# A helical minibinder against a ubiquinone-binding protein

The target is a ubiquinone-binding protein from Alphaproteobacteria, or possibly one domain of it. Its binding site is a broad, largely hydrophobic surface formed by helices, strands and their connecting loops.

Target sequence: MRGTISKSCGRRAPPDGDRVPKRRIVHKVPQSAGQMFGLVADVEAYPRFLPGCKDLKVLSSREADGKRLIVADMVVGYKMMTETFRSEVTIDEADKSIKVHYVRGPFRHLDNDWRFRDLPEGGSEIAFFIDFELKQRRLGLLVGGLFEHVFMRLIDAFESRARSVFPVV

The binder has 81 residues and meets this site with two helices.

Starting sequence: MSEKIMEEFMQIFDEIMEEFEKEMEKLMKKIERKAKSRKERAEAYKLAKQAVLAFMYLVMQYLPVYVASAEAAEEEEEEEQ

A model of the two together, with the target as the first chain:
């Protein structure tokens, strides 16, 4: 039974078991889940506020099974370059969830999922998930780590600033 | 107040995108030095541009929560004033 054994028994073989996946983020705000859901679901407003979002064109919009299904083209620009990204957005009012499925562009796949829920102590919790892979396998192997590294730095910077602005939790 | 918060988020965004572009340029220059033709060099530049725009689109999937948070905070401050 033994001191070394307790290290074996007590030590988790993957420290990864305690580590939150870098593509899954939880964000807390003082506003209600309904307010935050409504603001994020208003995708047609994005060109007014998001840097690099030059345009968003709704190609189709319909309701099925209590969900609103949107197909949209987002024109993304950086300096003199532009690219159009097509996605399918599923907005579920009952679950307060937003799912984005990438349809056309330079990704082999990109999916993200938003969930909004009210907290018992007040405010709300926003869960974000993202999963992606670039079409260009050679480029994806070379720059995938850079994407993740820089994206995580972005997340850390925004979360740090958000905590100073929204002193909840 | 929310315009100032928004400007700070946008500044962070700009800094991160510039860092990403600089790192991409370094990586693509290494690939270019191995290129054996003008066509291969042109393909490397095209891939770099696509990677930058793809990264920006990836960020656009995440950024709205912070924009919405800033806008909501402004609305609450105005109502209390």
């Amino acid at each position: 039974m033994r001191g070394t054994i307790s290290k074996s028994c007590g030590r988790r073989a993957p420290p990864d078991g305690d580590r939150v996946p870098k593509r899954r983020i939880v964000h807390k705000v003082p506003q209600s889940a309904g307010q935050m859901f409504g603001l994020v679901a208003d995708v047609e407003a994005y060109p007014r506020f998001l840097p690099g979002c030059k345009d968003l064109k709704v190609l189709s919009s319909r309701e099925a099974d209590g969900k609103r299904l949107i197909v949209a083209d987002m024109v993304v620009g950086y300096k003199m370059m532009t690219e159009t990204f097509r996605s399918e957005v599923t907005i579920d009012e009952a679950d307060k969830s937003i799912k984005v499925h990438y349809v056309r562009g330079p990704f082999r796949h990109l999916d993200n999922d938003w969930r909004f829920r009210d907290l018992p102590e007040g405010g709300s919790e926003i869960a974000f998930f993202i999963d992606f892979e670039l079409k260009q396998r050679r480029l994806g192997l070379l720059v995938g780590g850079l994407f993740e590294h820089v994206f995580m730095r972005l997340i850390d910077a925004f979360e740090s600033r958000a905590r100073s602005v929204f002193p909840v939790v | 107040m929310s315009e100032k918060i928004m400007e700070e988020f946008m500044q962070i965004f700009d800094e991160i995108m510039e860092e990403f572009e600089k790192e991409m340029e370094k990586l693509m220059k290494k690939i270019e030095r191995k290129a054996k033709s003008r066509k291969e060099r042109a393909e490397a530049y095209k891939l770099a541009k696509q990677a930058v725009l793809a990264f920006m689109y990836l960020v656009m999937q995440y950024l709205p929560v912070y924009v919405a948070s800033a806008e909501a905070a402004e609305e609450e401050e105005e109502e209390e004033q």

All structures and binding outcomes here come from computation, not measurement. Every substitution is in the binder, and each variant is compared with the template, the best design up to that point.

## The rim and centre of the site

With p.Glu8Trp/p.Leu47Tyr, predicted binding is essentially unchanged. Binder Trp8 trades a salt bridge to target Arg161 for packing against that residue and Val165. Binder Tyr47 keeps the leucine's contacts with target Gln136 and Leu139 and adds Val143. The extra aromatic surface brings no net benefit, so the starting design remains the template.

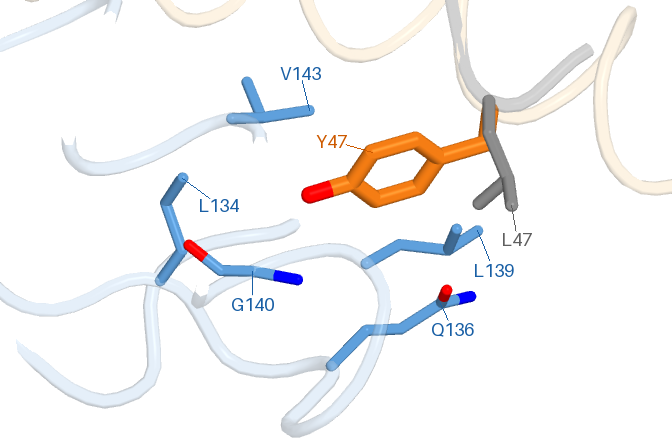
The p.Leu47Tyr substitution near target Gln136, Leu139 and Val143, with the old side chain gray, the new one orange and target residues blue. Only one of the repeated predictions is pictured each time, with dashes for its possible hydrogen bonds; the text follows the consensus of the predictions, so the two can differ.

The modelled interface deteriorates sharply with p.Leu58Arg/p.Met60Tyr/p.Gln61Tyr. In the template, binder Leu58 lies against target Ile130, Phe132 and Phe151, Met60 against target Leu50, Cys53 and Met74, and Gln61 against target Ile130. The variant has no reliable pose, so its contacts cannot be read. A charge and two bulky rings plausibly overwhelm this nonpolar region.

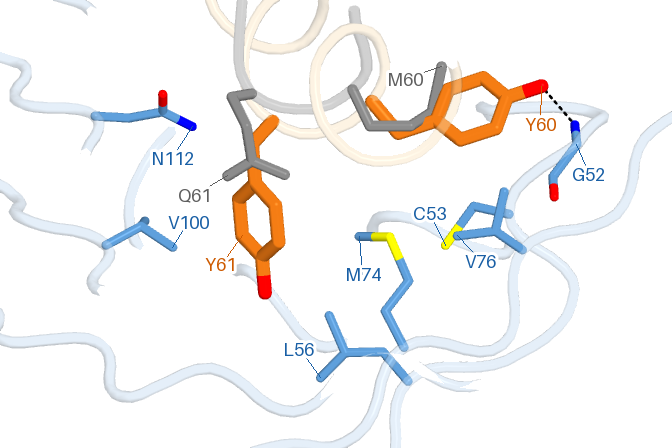
The p.Met60Tyr/p.Gln61Tyr substitutions, with target Cys53, Met74, Val76 and Asn112.

## The far end of helix 2

The pair p.Ala72Val/p.Ala73Gly leaves predicted binding about the same. Binder Val72 adds target Gln35 to the alanine's contact with Gln31, while Gly73 only grazes target Phe166, where alanine packed. The small gain and loss may cancel, and the template stands.

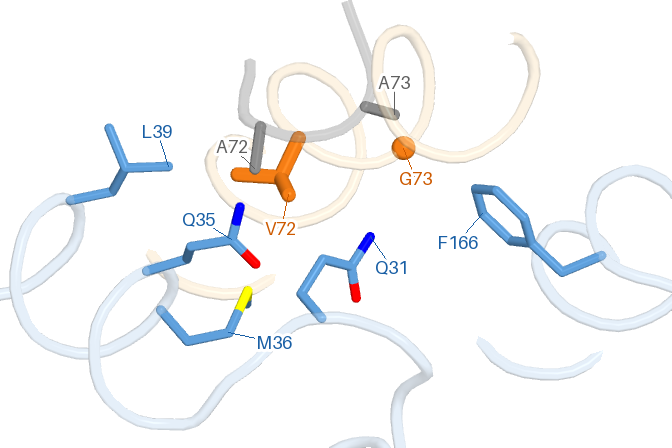
The p.Ala72Val/p.Ala73Gly substitutions, with target Gln31, Gln35 and Phe166.

For p.Pro64Asn/p.Glu71Arg, predicted binding is improved. Binder Asn64 keeps the proline's contacts with target Tyr46 and Leu50, adds a hydrogen bond to Tyr46 and reaches Trp114. It also restores a backbone NH within the helix. Binder Arg71 packs against target Phe49, which glutamate scarcely reached; arginine's long chain and flat charged group suit an aromatic neighbour. Either change could be responsible, and both enter the template.

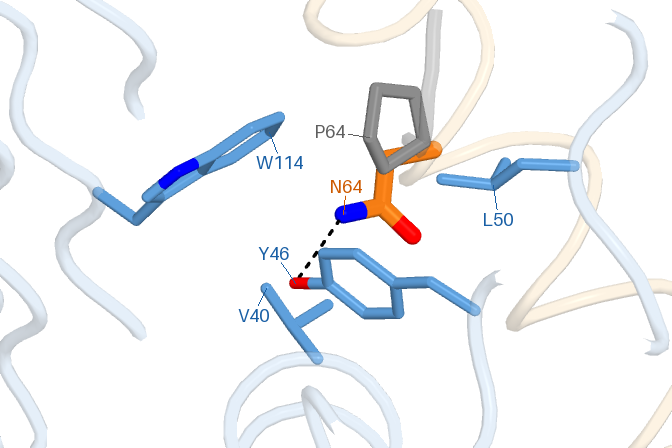
The p.Pro64Asn substitution, with target Tyr46, Leu50 and Trp114.

## The outer edges of both helices

Predicted binding is effectively unchanged by p.Met6Leu/p.Lys34Leu. Binder Met6 only brushes target Phe49, and Leu6 has no stable partner. At binder position 34, lysine and leucine alike sit at the fringe of target Leu142. Leucine presumably offers little when it is too distant to pack, and neither substitution is kept.

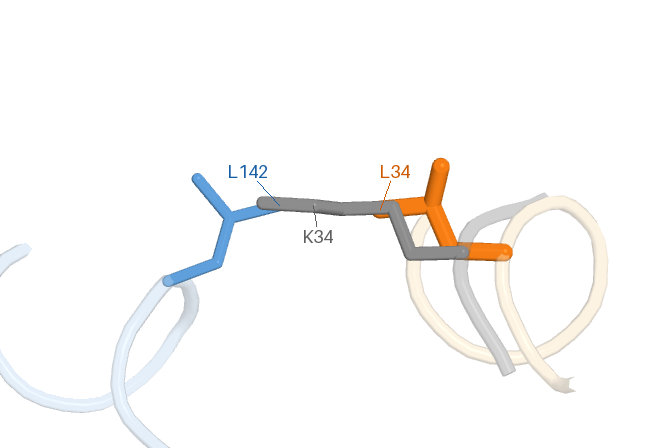
The p.Lys34Leu substitution near target Leu142, with the old binder superimposed on the new pose.

Next, p.Met1Ser/p.Val65Leu gives about the same predicted binding. Neither residue at binder position 1 holds a steady contact. Binder Leu65 adds target Trp114 and Phe158 to the valine's His27 and Ile126, but binder Tyr57 and Met60 each lose a contact. The larger side chain may simply redistribute the packing. The template stays.

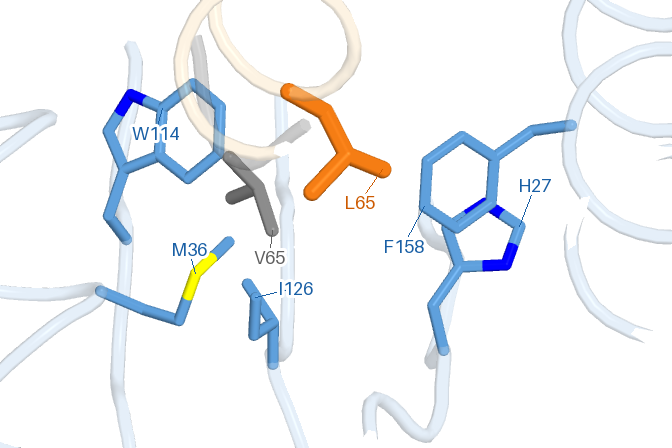
The p.Val65Leu substitution, with target His27, Trp114, Ile126 and Phe158.

With p.Glu15His/p.Phe20Tyr/p.Val67Ala, predicted binding is reduced. Binder His15 loses the glutamate's salt bridge to target Arg161. Binder Tyr20 keeps target Phe147 and Val150 but exchanges Leu154 for Leu146, bringing a hydroxyl into nonpolar surroundings. Binder Ala67 largely withdraws from target Phe49 and Leu50. Any of these could contribute, and the variant is dropped.

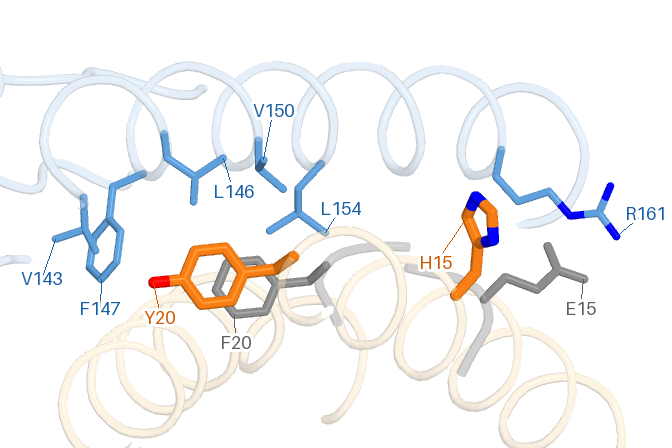
The p.Phe20Tyr/p.Glu15His substitutions, with target Leu146, Phe147, Val150, Leu154 and Arg161.

The modelled interface improves with p.Glu18Asp/p.Leu27Arg/p.Tyr66Glu, and all three are carried forward. Binder Arg27 preserves the leucine's packing on target Leu146 and donates hydrogen bonds to the backbone of Leu142 and Val143, a plausible source of the gain. Binder Glu66 retains the hydrogen bond to target His27 and meets Phe158, but gives up the tyrosine's bond to Glu159 and its packing on Ala162 and Phe166. Binder Asp18, like the glutamate before it, hardly reaches target Tyr78.

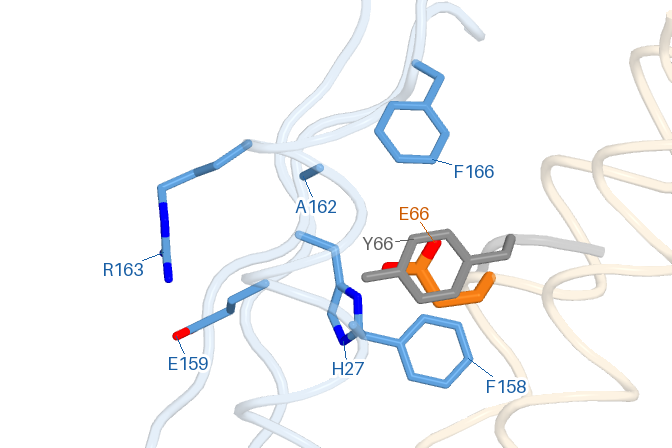
The p.Tyr66Glu substitution, with target His27, Phe158, Glu159, Ala162 and Phe166.

For p.Ile5Glu/p.Glu66Tyr/p.Ala68Thr, predicted binding is improved. The restored binder Tyr66 hydrogen-bonds to both target His27 and Glu159 and regains Phe166, suggesting that the previous gain did not depend on glutamate here. Binder Glu5 packs on target Val165, whereas isoleucine only skimmed Arg161. Binder Thr68 keeps target Leu39 and exchanges Met36 for Val40. The three contributions cannot be separated, and this variant becomes the template.

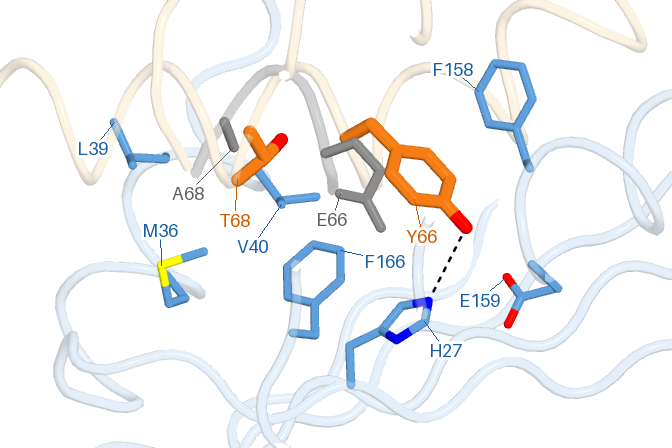
The p.Glu66Tyr/p.Ala68Thr substitutions, with target His27, Leu39, Val40, Glu159 and Phe166.

The combination p.Phe13Tyr/p.Val67Ala/p.Ala72Gly reduces predicted binding. Binder Tyr13 meets target Pro51, where phenylalanine only grazed Leu154 and Phe158, and Ala67 still touches target Phe49. Binder Gly72 replaces packing on target Gln31 and Met36 with a backbone hydrogen bond to Gln31. These contacts do not clearly explain the decline, though glycine may loosen the helix. The template is retained.

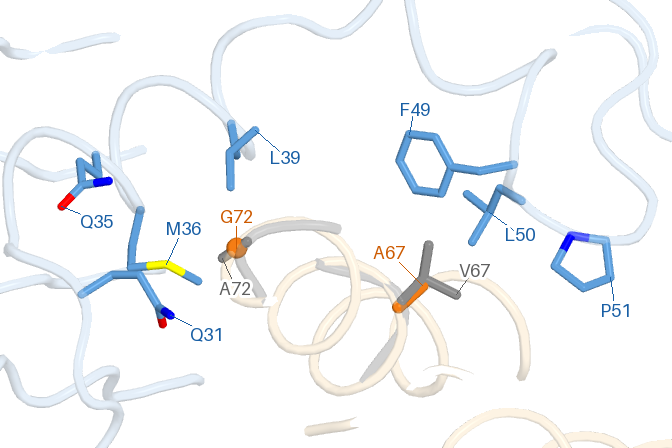
The p.Ala72Gly/p.Val67Ala substitutions, with target Gln31, Met36 and Phe49.

## The hydrophobic core

The modelled interface deteriorates with p.Ile16Tyr/p.Ile31Val/p.Phe55Leu, which is not kept. Binder Tyr16 holds target Arg153 and Leu154 but shifts from Val150 to Ala157. The shorter binder Val31 nearly loses target Leu142. Binder Leu55 keeps the phenylalanine's partners, target Phe147, Val150 and Phe151, but may fill the space less well: the same neighbours need not mean the same fit.

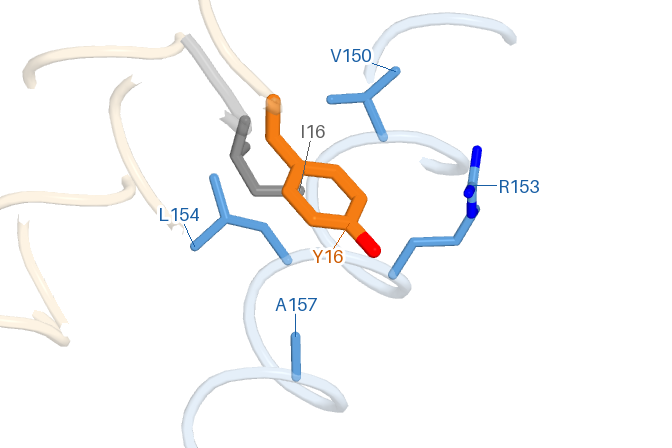
The p.Ile16Tyr substitution, with target Val150, Arg153, Leu154 and Ala157.

Predicted binding is reduced by p.Glu5Gln/p.Tyr57Val. Binder Gln5 keeps the contact with target Val165. Binder Tyr57 spans target Met74, Val76, Phe85, Tyr102 and Leu110, whereas valine reaches only Phe85 and Phe107. An underfilled pocket is the likelier cause, and the template stays.

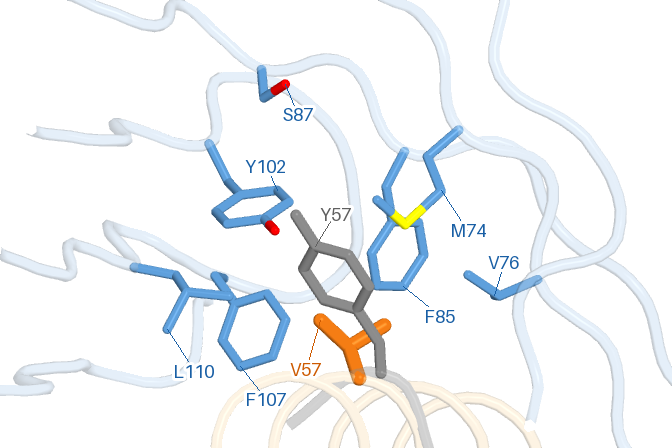
The p.Tyr57Val substitution, with target Met74, Val76, Phe85, Tyr102, Phe107 and Leu110.

With p.Ala54Asp/p.Leu58Gly, predicted binding is greatly reduced. Binder Ala54 nestles among target Phe85, Phe107 and Phe147; aspartate instead meets Pro106 and Phe107, neither of which can balance its charge. Binder Gly58 loses the leucine's packing on target Phe132 and Phe151. An unpaired charge and a cavity could each be costly, and both substitutions are discarded.

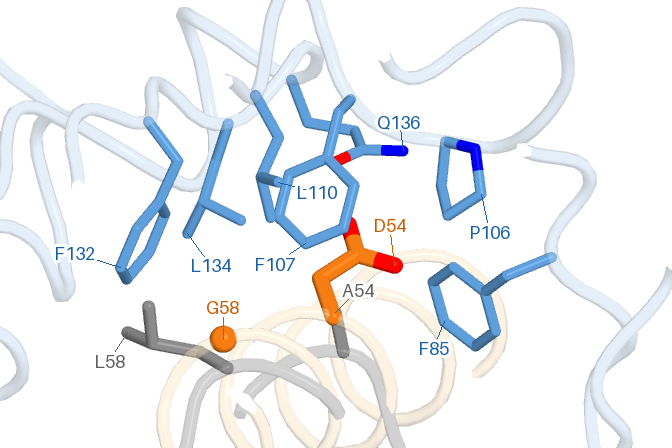
The p.Ala54Asp/p.Leu58Gly substitutions, with target Phe85, Pro106, Phe107 and Phe132.

The modelled interface deteriorates markedly with p.Glu5Ala/p.Tyr57Lys/p.Ala73Ile. Binder Ala5 still meets target Val165, and Ile73, like alanine, makes only glancing contact. Of the tyrosine's partners, binder Lys57 keeps just target Phe85 and Leu110. Like valine, it probably underfills the pocket, and it also brings a charge into it. The template keeps its tyrosine.

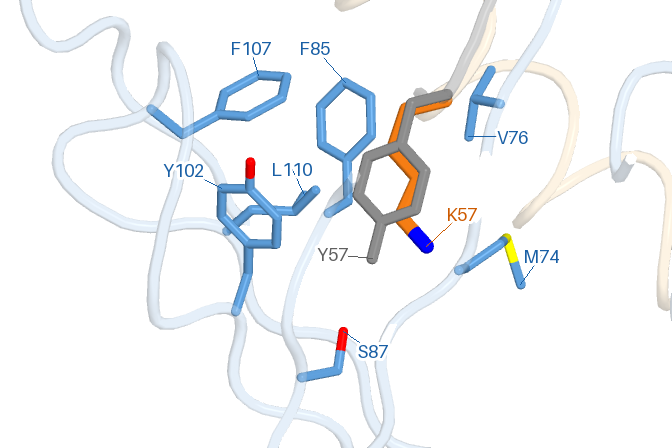
The p.Tyr57Lys substitution, with target Met74, Val76, Phe85, Tyr102 and Leu110.

## The flanks of the core

For p.Met17Leu/p.Ile31Pro/p.Arg71Tyr, predicted binding is strongly reduced. Binder Leu17 preserves the contact with target Tyr78. Binder Pro31 loses target Leu142 and may distort helix 1, since proline cannot donate a backbone hydrogen bond. Binder Tyr71 keeps target Leu39 but loses the arginine's contact with Phe49. Those two changes are the likelier causes, and the variant is set aside.

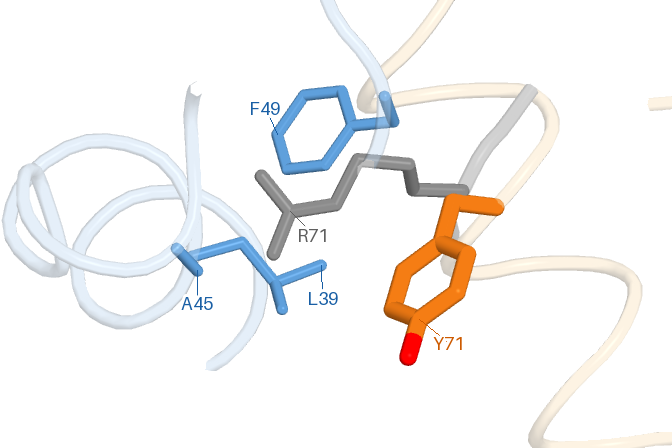
The p.Arg71Tyr substitution, with target Leu39, Ala45 and Phe49.

Predicted binding is much reduced with p.Leu47Gln/p.Met60Trp/p.Ala72Pro, so the template stands. Binder Gln47 keeps target Leu139 and trades Arg138 for Gln136. Binder Trp60 stays by target Leu50 and Gly52 and gains Pro51, but loses Cys53 and Val76; a rigid ring may not fit where flexible methionine does. Binder Pro72 loses target Gln31 and Met36 and could disrupt helix 2.

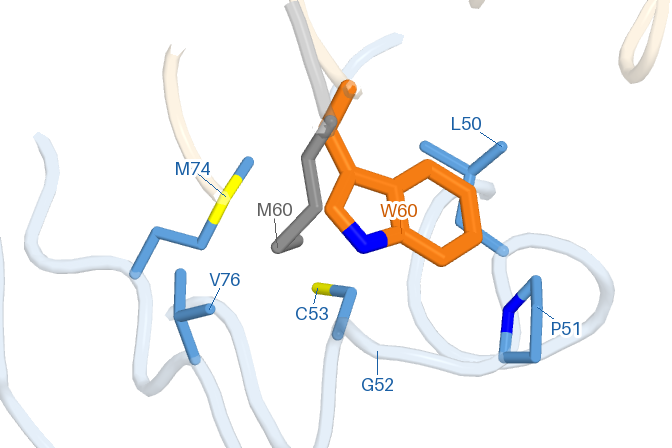
The p.Met60Trp substitution, with target Leu50, Pro51, Gly52, Cys53 and Val76.

The pair p.Arg27Glu/p.Thr68Val causes a large reduction in predicted binding. Binder Glu27 touches target Leu142 but cannot donate the arginine's hydrogen bonds to the backbone of Leu142 and Val143, and it loses packing on Val143 and Leu146. Binder Val68 keeps target Leu39 and Val40 and adds Met36. This points to the charge reversal, without isolating it. Neither change is kept.

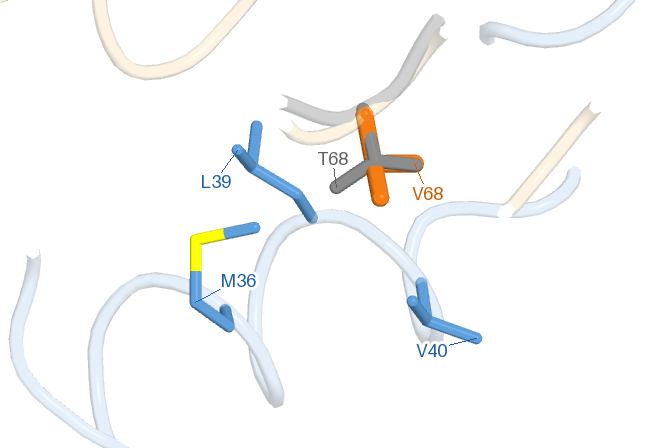
The p.Thr68Val substitution, with target Met36, Leu39 and Val40.

With p.Phe9His/p.Leu53Tyr/p.Leu58Phe, the modelled interface deteriorates. Binder His9 retains target Phe158 but loses Arg161, Ala162 and Val165. Binder Tyr53 exchanges target Gly77 for Phe85 and hydrogen-bonds to the backbone of Thr82. Binder Phe58 adds target Ile130 and Phe147 to the leucine's partners. The loss at position 9 may outweigh these gains, or the new rings may crowd the core. The template stays.

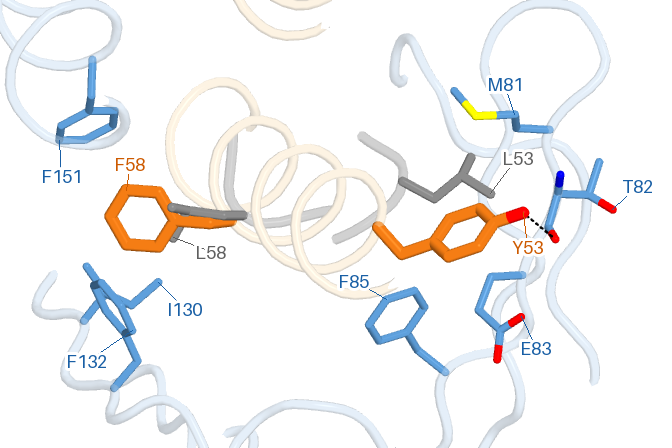
The p.Leu53Tyr/p.Leu58Phe substitutions, with target Thr82, Phe85, Ile130, Phe132 and Phe151.

## The interface as a whole

The best design carries p.Ile5Glu/p.Glu18Asp/p.Leu27Arg/p.Pro64Asn/p.Ala68Thr/p.Glu71Arg. Its predicted binding is greatly improved over the start, and its interface is modelled with confidence.

Final sequence: MSEKEMEEFMQIFDEIMDEFEKEMEKRMKKIERKAKSRKERAEAYKLAKQAVLAFMYLVMQYLNVYVTSARAAEEEEEEEQ

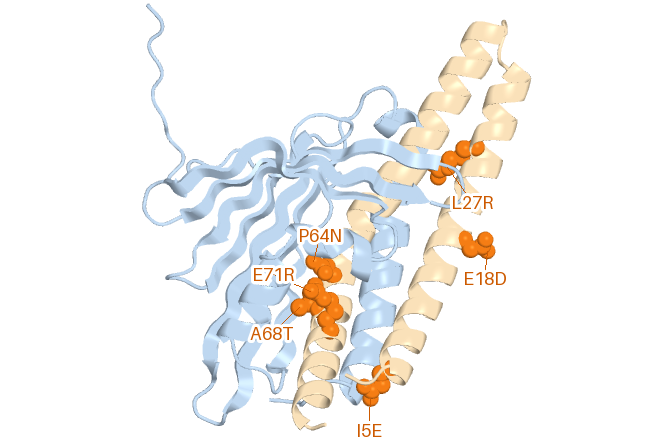
The final complex, with the target pale blue, the binder pale orange and side chains that differ from the start as orange spheres.

The predictions favor a closely fitted hydrophobic core on binder helix 2: small Ala54, aromatic Phe55 and Tyr57, medium-sized Leu58 and flexible Met60. These cover the target's nonpolar surface, including Val76, Phe85, Phe132, Phe147 and Phe151. On helix 1, they favor nonpolar binder Phe9, Ile16, Phe20 and Ile31 along the target stretch from Leu142 to Val165.

Around that core, the predictions favor polar groups with specific partners: binder Arg27 with the backbone of target Leu142 and Val143, Asn64 with target Tyr46, Tyr66 with target His27 and Glu159, and Arg71 against target Phe49. Because substitutions come in groups, each preference is an inference.

The predictions argue against charges at binder positions 54, 57 and 58, shrinking residues 57 or 58, bulky rings at 60, an acid at 27, and proline within either helix. Extra hydrophobic bulk at the margins shows no predicted benefit by itself.